# Substitutions in a minibinder against a bacterial SnoaL-like protein

The target is a bacterial SnoaL-like domain-containing protein.

Target sequence: MKSIEERLQALEDRAEILDLIASYGPFADSGNGQALARLWAEGGTYTFDTTTLQHQELAGLVEFDTHKDFMAAGCAHVGTAPSVAIEGDAAVATNHSLVFARRGEPWTAERVSANRWELVRTQQGWRISSRENRLLTGSQWARELFGS

Starting binder sequence: MEAKDDKDLIRIAKDEGVDAATAALRRALENPPPDSHIDRRLALQILDDMKSAERMNGNPLSDALQELYEELRR

Folding the sequences together gives this model.
């Protein structure tokens, strides 16, 4: 049986990781590239489509033409509640992400993706060390992020 | 080179460059293999990603890439 302190730490770690992942969408949708980048650890990466952004490049994600088009039209980057596995100072989380844009009526789902997040505990709290996003097009490749 | 999904296109873009990936995309749209996951929407997403990545890396925008992108947006 784990101690009360160990059980509390596990709950606090899970809560912090959930909040960190949940904050991505609002930062992206508000064009707050600085806050978005601070979710990552030094040396962390974000891989999607043909792009891998290094930590120093993450704030620039909100400057992509597609991102600016989404914001101008009206957009929501929506993440589902992640499944989180914590092992000491490392964690792996998986969830779905959906990007909706208001390109007409009704809103259109522009991206539907699998996400795998790797996280590490740092001196400043939990941070993302790696995020991988793959479009769920029906191919097996995206589903492999979920462990299949 | 035949592409059936975004994994294939990403591999082609990394190994052979954006012009090769653009050509593979065009072929996949014009003559899709039976189990292809490539459609117009996915093609636009990958082309747009390649445009943004090339700009971020300071590379000139490929004429072939831009031409296909504009064709598909119509």
């Amino acid at each position: 049986m784990k101690s009360i302190e160990e059980r509390l730490q596990a709950l606090e770690d899970r809560a912090e990781i959930l909040d960190l992942i949940a904050s991505y969408g609002p930062f992206a949708d508000s064009g707050n590239g600085q806050a978005l980048a601070r979710l990552w650890a030094e040396g962390g990466t974000y891989t999607f489509d043909t792009t891998t952004l290094q930590h120093q490049e993450l704030a620039g994600l909100v400057e992509f033409d597609t991102h600016k088009d989404f914001m101008a039209a009206g957009c929501a980057h929506v993440g589902t509640a992640p499944s989180v596995a914590i092992e000491g100072d490392a964690a792996v989380a998986t969830n779905h992400s959906l990007v909706f844009a208001r390109r007409g009526e009704p809103w259109t789902a522009e991206r539907v993706s699998a996400n795998r997040w790797e996280l590490v505990r740092t001196q400043q709290g939990w941070r993302i060390s790696s995020r991988e996003n793959r479009l769920l097009t029906g191919s097996q490749w995206a589903r492999e992020l979920f462990g299949s | 080179m035949e592409a059936k999904d975004d994994k294939d296109l990403i591999r082609i873009a990394k190994d052979e460059g954006v012009d090769a990936a653009t050509a593979a995309l065009r072929r996949a749209l014009e003559n899709p293999p039976p189990d292809s996951h490539i459609d117009r929407r996915l093609a636009l997403q990958i082309l747009d990603d390649m445009k943004s990545a090339e700009r971020m890396n300071g590379n000139p925008l490929s004429d072939a890439l831009q031409e296909l992108y504009e064709e598909l947006r119509r």

Every structure and outcome here is computed, and none is measured.

## 1. What follows from K to F at binder position 7 with R to N at position 55?

Predicted affinity falls, so the starting design remains the current lead. Binder K7, in helix 1, rests against target W141, while binder R55, in helix 3, forms a salt bridge with target D65. The variant has no reliable pose; losing the charge at 55 may matter, but neither substitution is isolated.

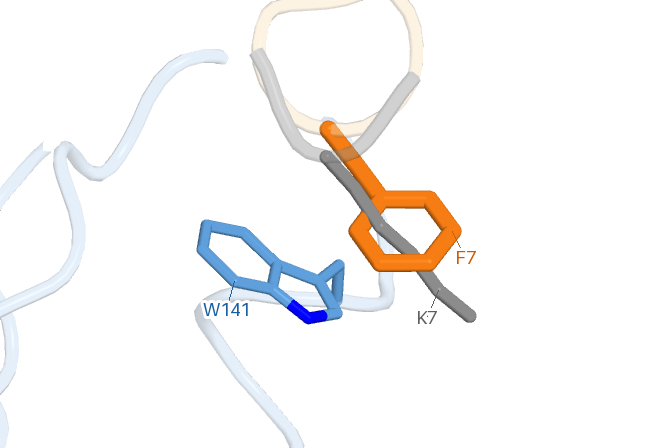
K to F at position 7 near target W141, with the old side chain gray, the new one orange and target residues blue. These views use one predicted model apiece and draw its polar contacts as dashes; the discussion ignores those that don't recur across predictions.

## 2. How does D to E at position 48 fare?

The substitution is predicted to be deleterious and is dropped. In helix 3, binder D48 touches and hydrogen-bonds to target T66. The longer acid may fit poorly, though the variant's placement is too uncertain to tell.

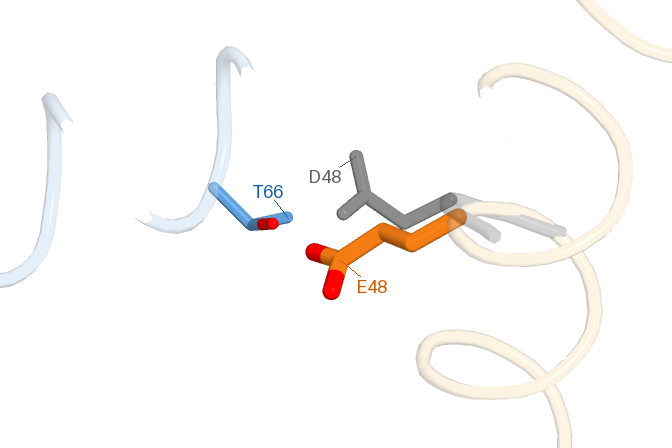
D to E at position 48, overlaid on the earlier pose beside target T66.

## 3. What does D to E at position 6 do?

Predicted affinity rises sharply, making this the current lead. In helix 1, binder D6 touches only target W141. E6 keeps that contact, meets target L135 and hydrogen-bonds to its backbone. The extra reach apparently outweighs both approaching negatively charged target D49 and losing binder D48's hydrogen bond to target T66.

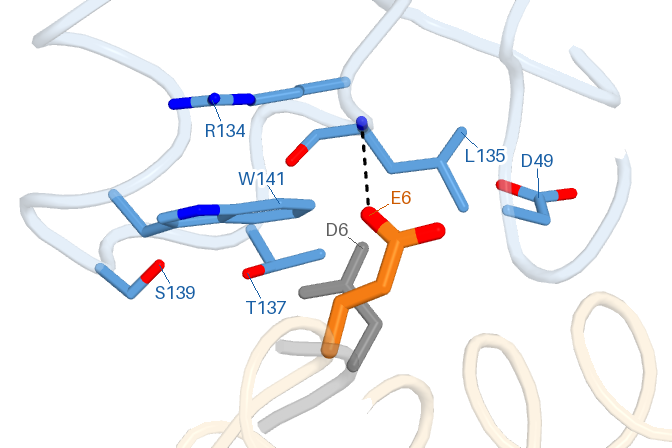
D to E at position 6 with target D49, L135 and W141.

## 4. What about R to P at position 41?

This is predicted to be strongly deleterious, so R41 stays. Binder R41 hydrogen-bonds to the backbone of target A109, whereas proline makes no lasting contact and may distort helix 3. Binder E6 also stops packing against target L135.

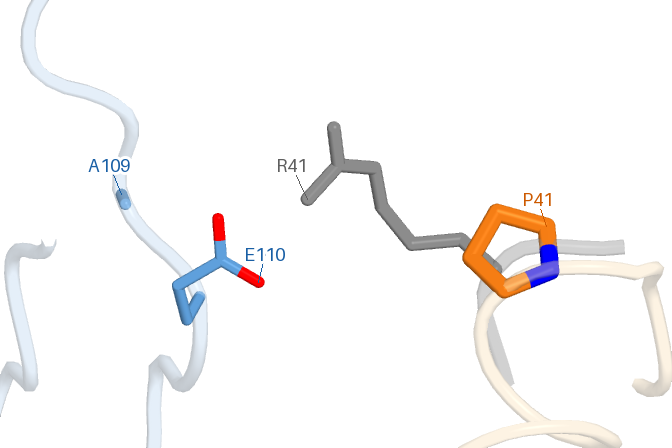
R to P at position 41 with target A109 and E110.

## 5. How does the binder respond to K to W at position 7?

Predicted affinity falls steeply, and K7 is retained. Binder K7 lies against target W141, and the variant cannot be placed with confidence. A rigid double ring may be too bulky for this spot.

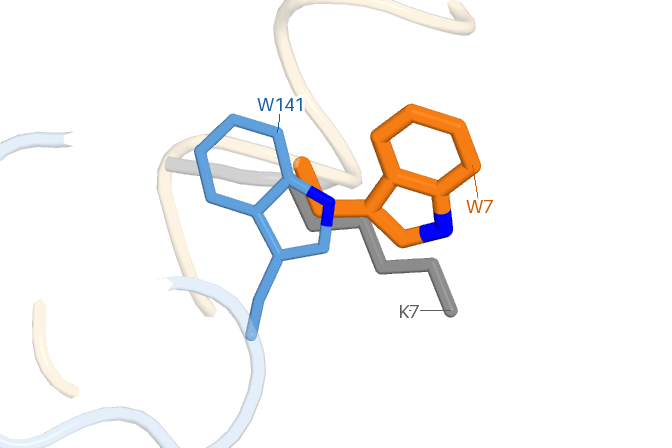
K to W at position 7 beside target W141.

## 6. What comes of E to D at position 6 with K to R at position 7?

The pair is predicted to be strongly deleterious and is discarded. Both binder residues still touch target W141, but D6 loses the packing and backbone hydrogen bond with target L135. Given step 3, the shorter acid is the likely cause, even though binder R41 gains a salt bridge to target E110.

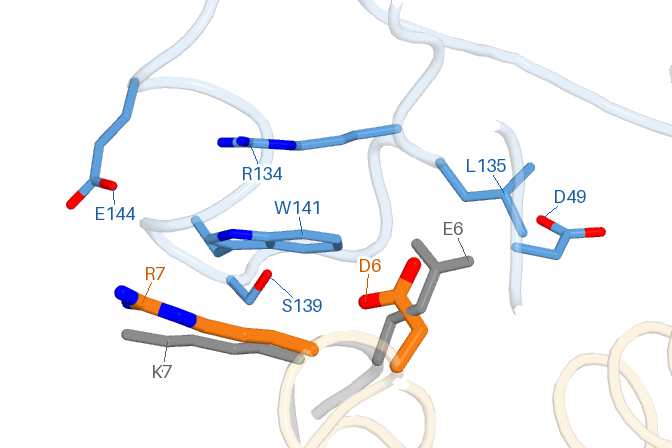
E to D at position 6 and K to R at position 7, with target D49, L135 and W141.

## 7. What happens with L to V at position 42 and D to S at position 49?

Together these helix 3 substitutions are predicted to be roughly neutral, and the current lead stands. Binder V42 touches target T137, as L42 does. Binder S49 removes a negative charge beside target D49, keeps hydrogen bonds to target T50 and T51, and adds backbone bonds, including to target F48. Binder I46 loses contact with target D49, so gains and losses may cancel.

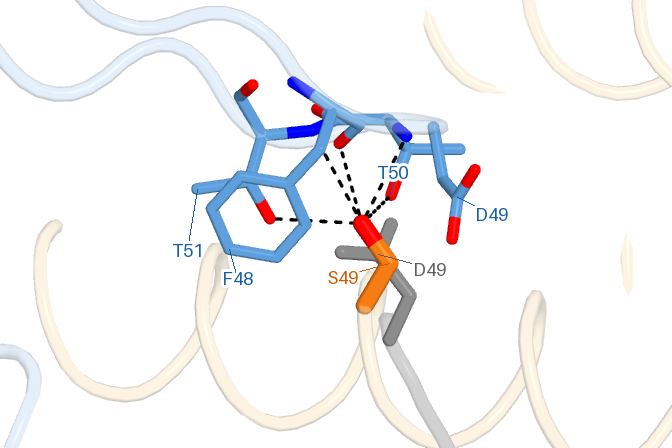
D to S at binder position 49 with target F48, D49, T50 and T51.

## 8. What does D to Q at position 49 bring?

Predicted affinity falls markedly, so the aspartate stays. Binder D49 hydrogen-bonds to target T50 and T51, while the variant has no dependable pose. Glutamine and serine both remove the charge, which suggests that length is the difficulty.

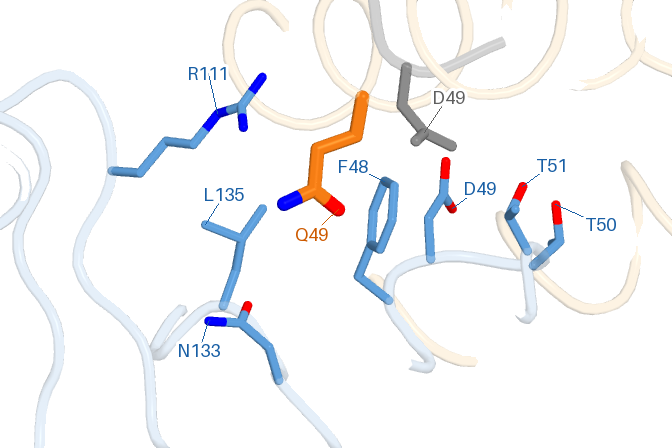
D to Q at binder position 49 with target D49, T50, T51 and R111.

## 9. How does I to F at position 10 turn out?

A large fall in predicted affinity leaves the current lead unchanged. In helix 1, binder I10 nestles against target D49, T50 and W141. A stiff aromatic ring may not fit there, but no trustworthy pose confirms this.

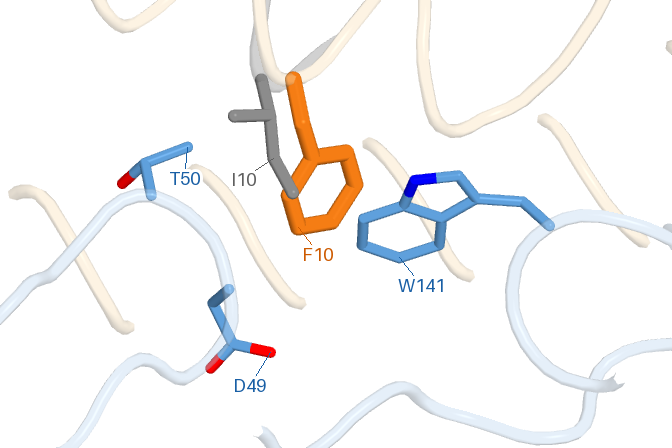
I to F at position 10 with target D49, T50 and W141.

## 10. What is the effect of D to T at position 5?

It is predicted to be highly deleterious, and D5 is kept. Binder D5 touches target S139 from the loop before helix 1, and the variant's placement is unresolved. That contact hardly explains the loss; perhaps aspartate helps steady the start of the helix.

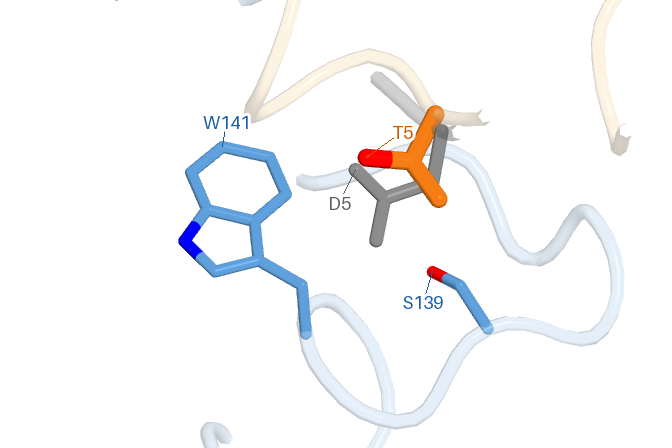
D to T at position 5 with target S139 and W141.

## 11. Where does M to L at position 56 take the design?

Predicted affinity falls, so methionine remains. From helix 3, binder M56 spans target L53 and F64, whereas leucine reaches only F64. The longer, flexible chain seems to cover this hydrophobic patch better.

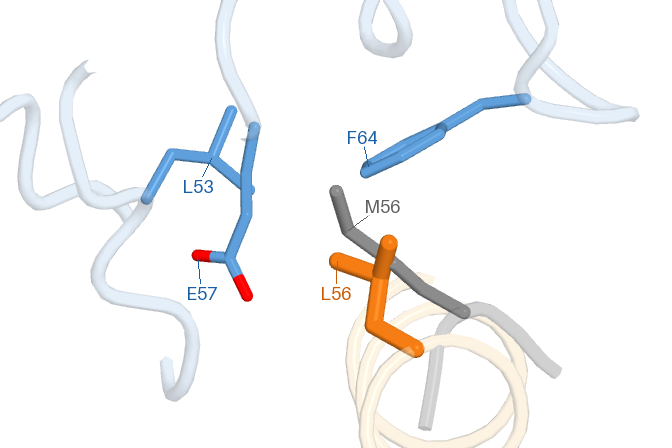
M to L at position 56 with target L53, E57 and F64.

## 12. What results from Q to Y at position 45?

The substitution is predicted to be strongly deleterious and is set aside. In helix 3, binder Y45 preserves glutamine's hydrogen bond to the backbone of target E110 and adds contacts with target E110 and R111. However, binder positions 45 and 6 both lose target L135, and binder D5 leaves target S139. Accommodating the ring may disturb more valuable contacts than it adds.

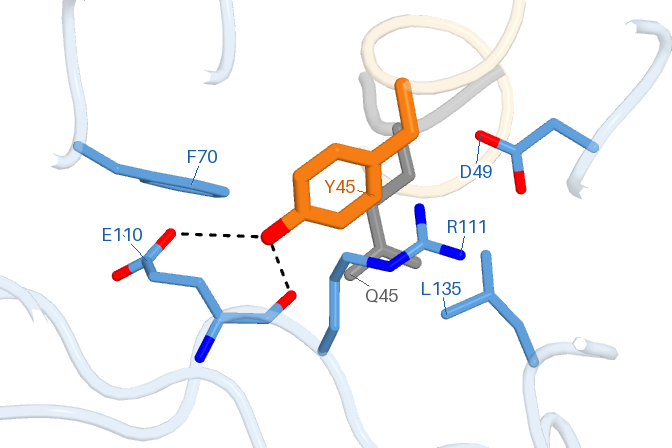
Q to Y at position 45 with target E110, R111 and L135.

## 13. What does D to S at position 48 do?

Predicted affinity falls, and the current lead is unchanged. Binder D48 rests on target T66, while serine only grazes target D65 and T66. Binder K51 and S52 gain polar contacts with target D65. Binder D49 gains a hydrogen bond to target T66 but loses its packing against target D49 and its bond to the target T50 backbone, possibly a costly exchange.

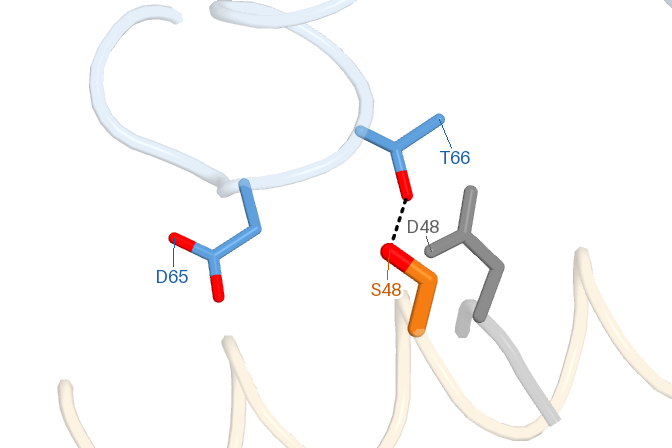
D to S at position 48 with target D65 and T66.

## 14. How does E to M at position 6 fare?

Predicted affinity falls a long way, so E6 stays. The variant lacks a reliable pose. Methionine cannot reproduce binder E6's hydrogen bond to the backbone of target L135, which suggests that this position needs a polar tip as well as reach.

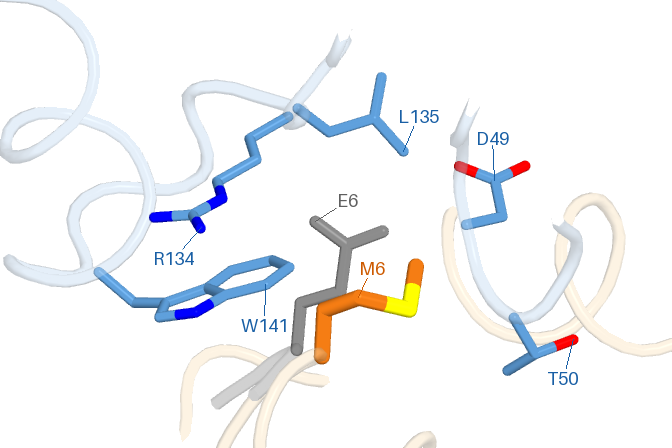
E to M at position 6 with target D49, L135 and W141.

## 15. What follows from I to R at position 10 with N to R at position 57?

The pair is predicted to be strongly beneficial, and both enter the current lead. Binder R10 keeps contact with target T50 and W141, adds target T47, and hydrogen-bonds to the backbones of target D49 and N133. It also forms a salt bridge with target E132, despite positively charged target R134 nearby.

In helix 3, binder N57 has no consistent partner, whereas R57 pairs with target E57 and hydrogen-bonds to the backbone of target T52. Both long, basic side chains seem suited to these acidic surroundings, but their contributions cannot be separated.

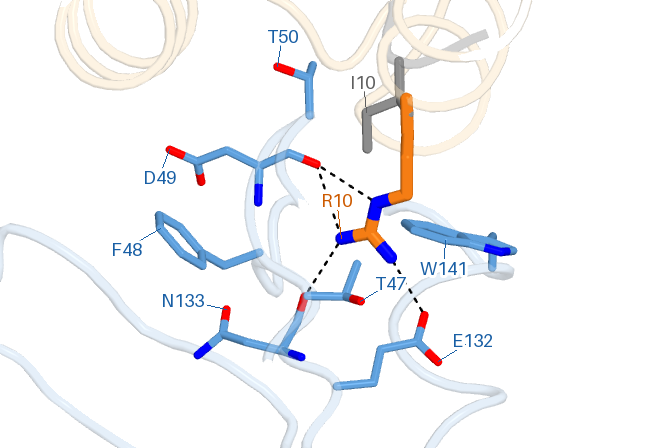
I to R at position 10 with target D49, E132, N133 and W141.

## 16. What about K to F at position 7 with R to H at position 57?

Predicted affinity is about level, and neither substitution is adopted. Binder F7 lies against target W141, as lysine does. Binder H57 hydrogen-bonds to target E57, giving up the salt bridge and the bond to target T52. Each change may be tolerated, or their effects may offset each other.

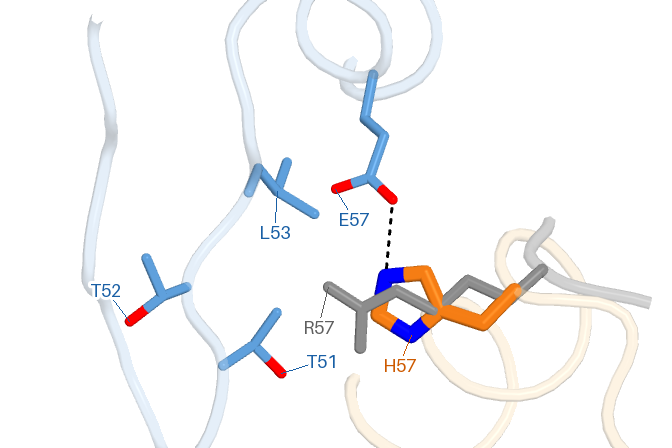
R to H at binder position 57 with target T52 and E57.

## 17. How does D to S at position 48 affect the current lead?

Predicted affinity rises, and serine is carried forward. As in step 13, packing against target T66 gives way to a light touch on target D65 and T66. This time binder D49 loses no contacts, and binder loop residue H37 gains packing against target T137. Serine's own contacts do not explain the reversal; the arginines at binder positions 10 and 57 may change how the interface adjusts.

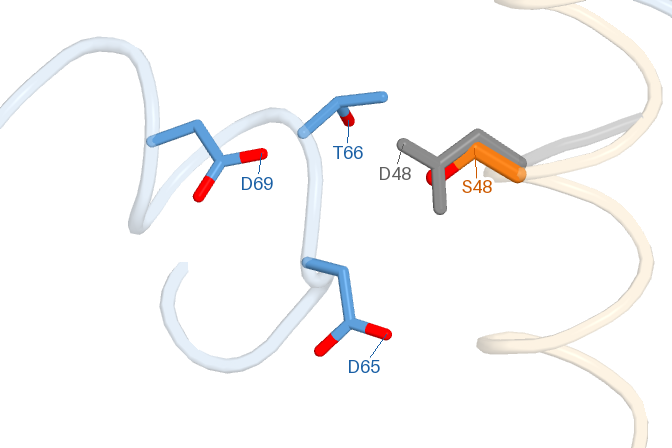
D to S at position 48 with target D65, T66 and D69.

## What does this target want from a binder?

The best design comes from step 17, with predicted affinity far above the start. It carries D to E at position 6, I to R at position 10, D to S at position 48 and N to R at position 57.

Final binder sequence: MEAKDEKDLRRIAKDEGVDAATAALRRALENPPPDSHIDRRLALQILSDMKSAERMRGNPLSDALQELYEELRR

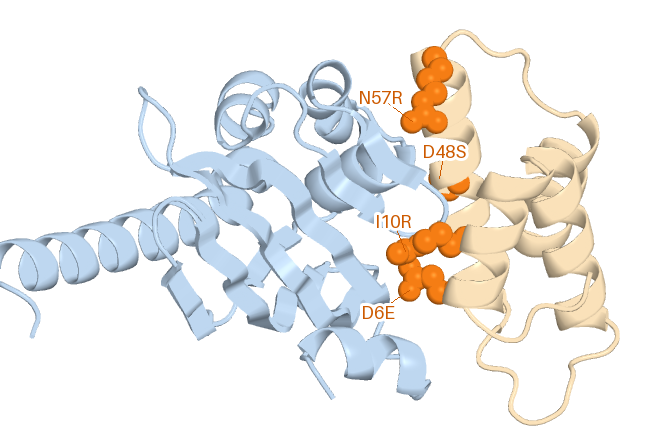
The final complex, with the target pale blue, the binder pale orange and side chains that differ from the start as orange spheres.

Around binder helix 1, the predictions favor aspartate at 5, glutamate at 6 to reach the backbone of target L135, and lysine at 7 against target W141. Arginines at 10 and 57, favored as a pair, reach target E132 and E57 respectively.

Along binder helix 3, they favor arginine at 41 near target A109 and E110, a short polar residue at 49, and flexible methionine at 56 against target F64. Arginine at 55 complements target D65, though its value is not isolated. Serine at 48 is favored only with the arginine pair present.

The predictions disfavor proline at 41, tryptophan at 7, phenylalanine at 10, tyrosine at 45, and lengthening 48 to glutamate or 49 to glutamine. Added local contacts seem to help only when the rest of the interface largely holds.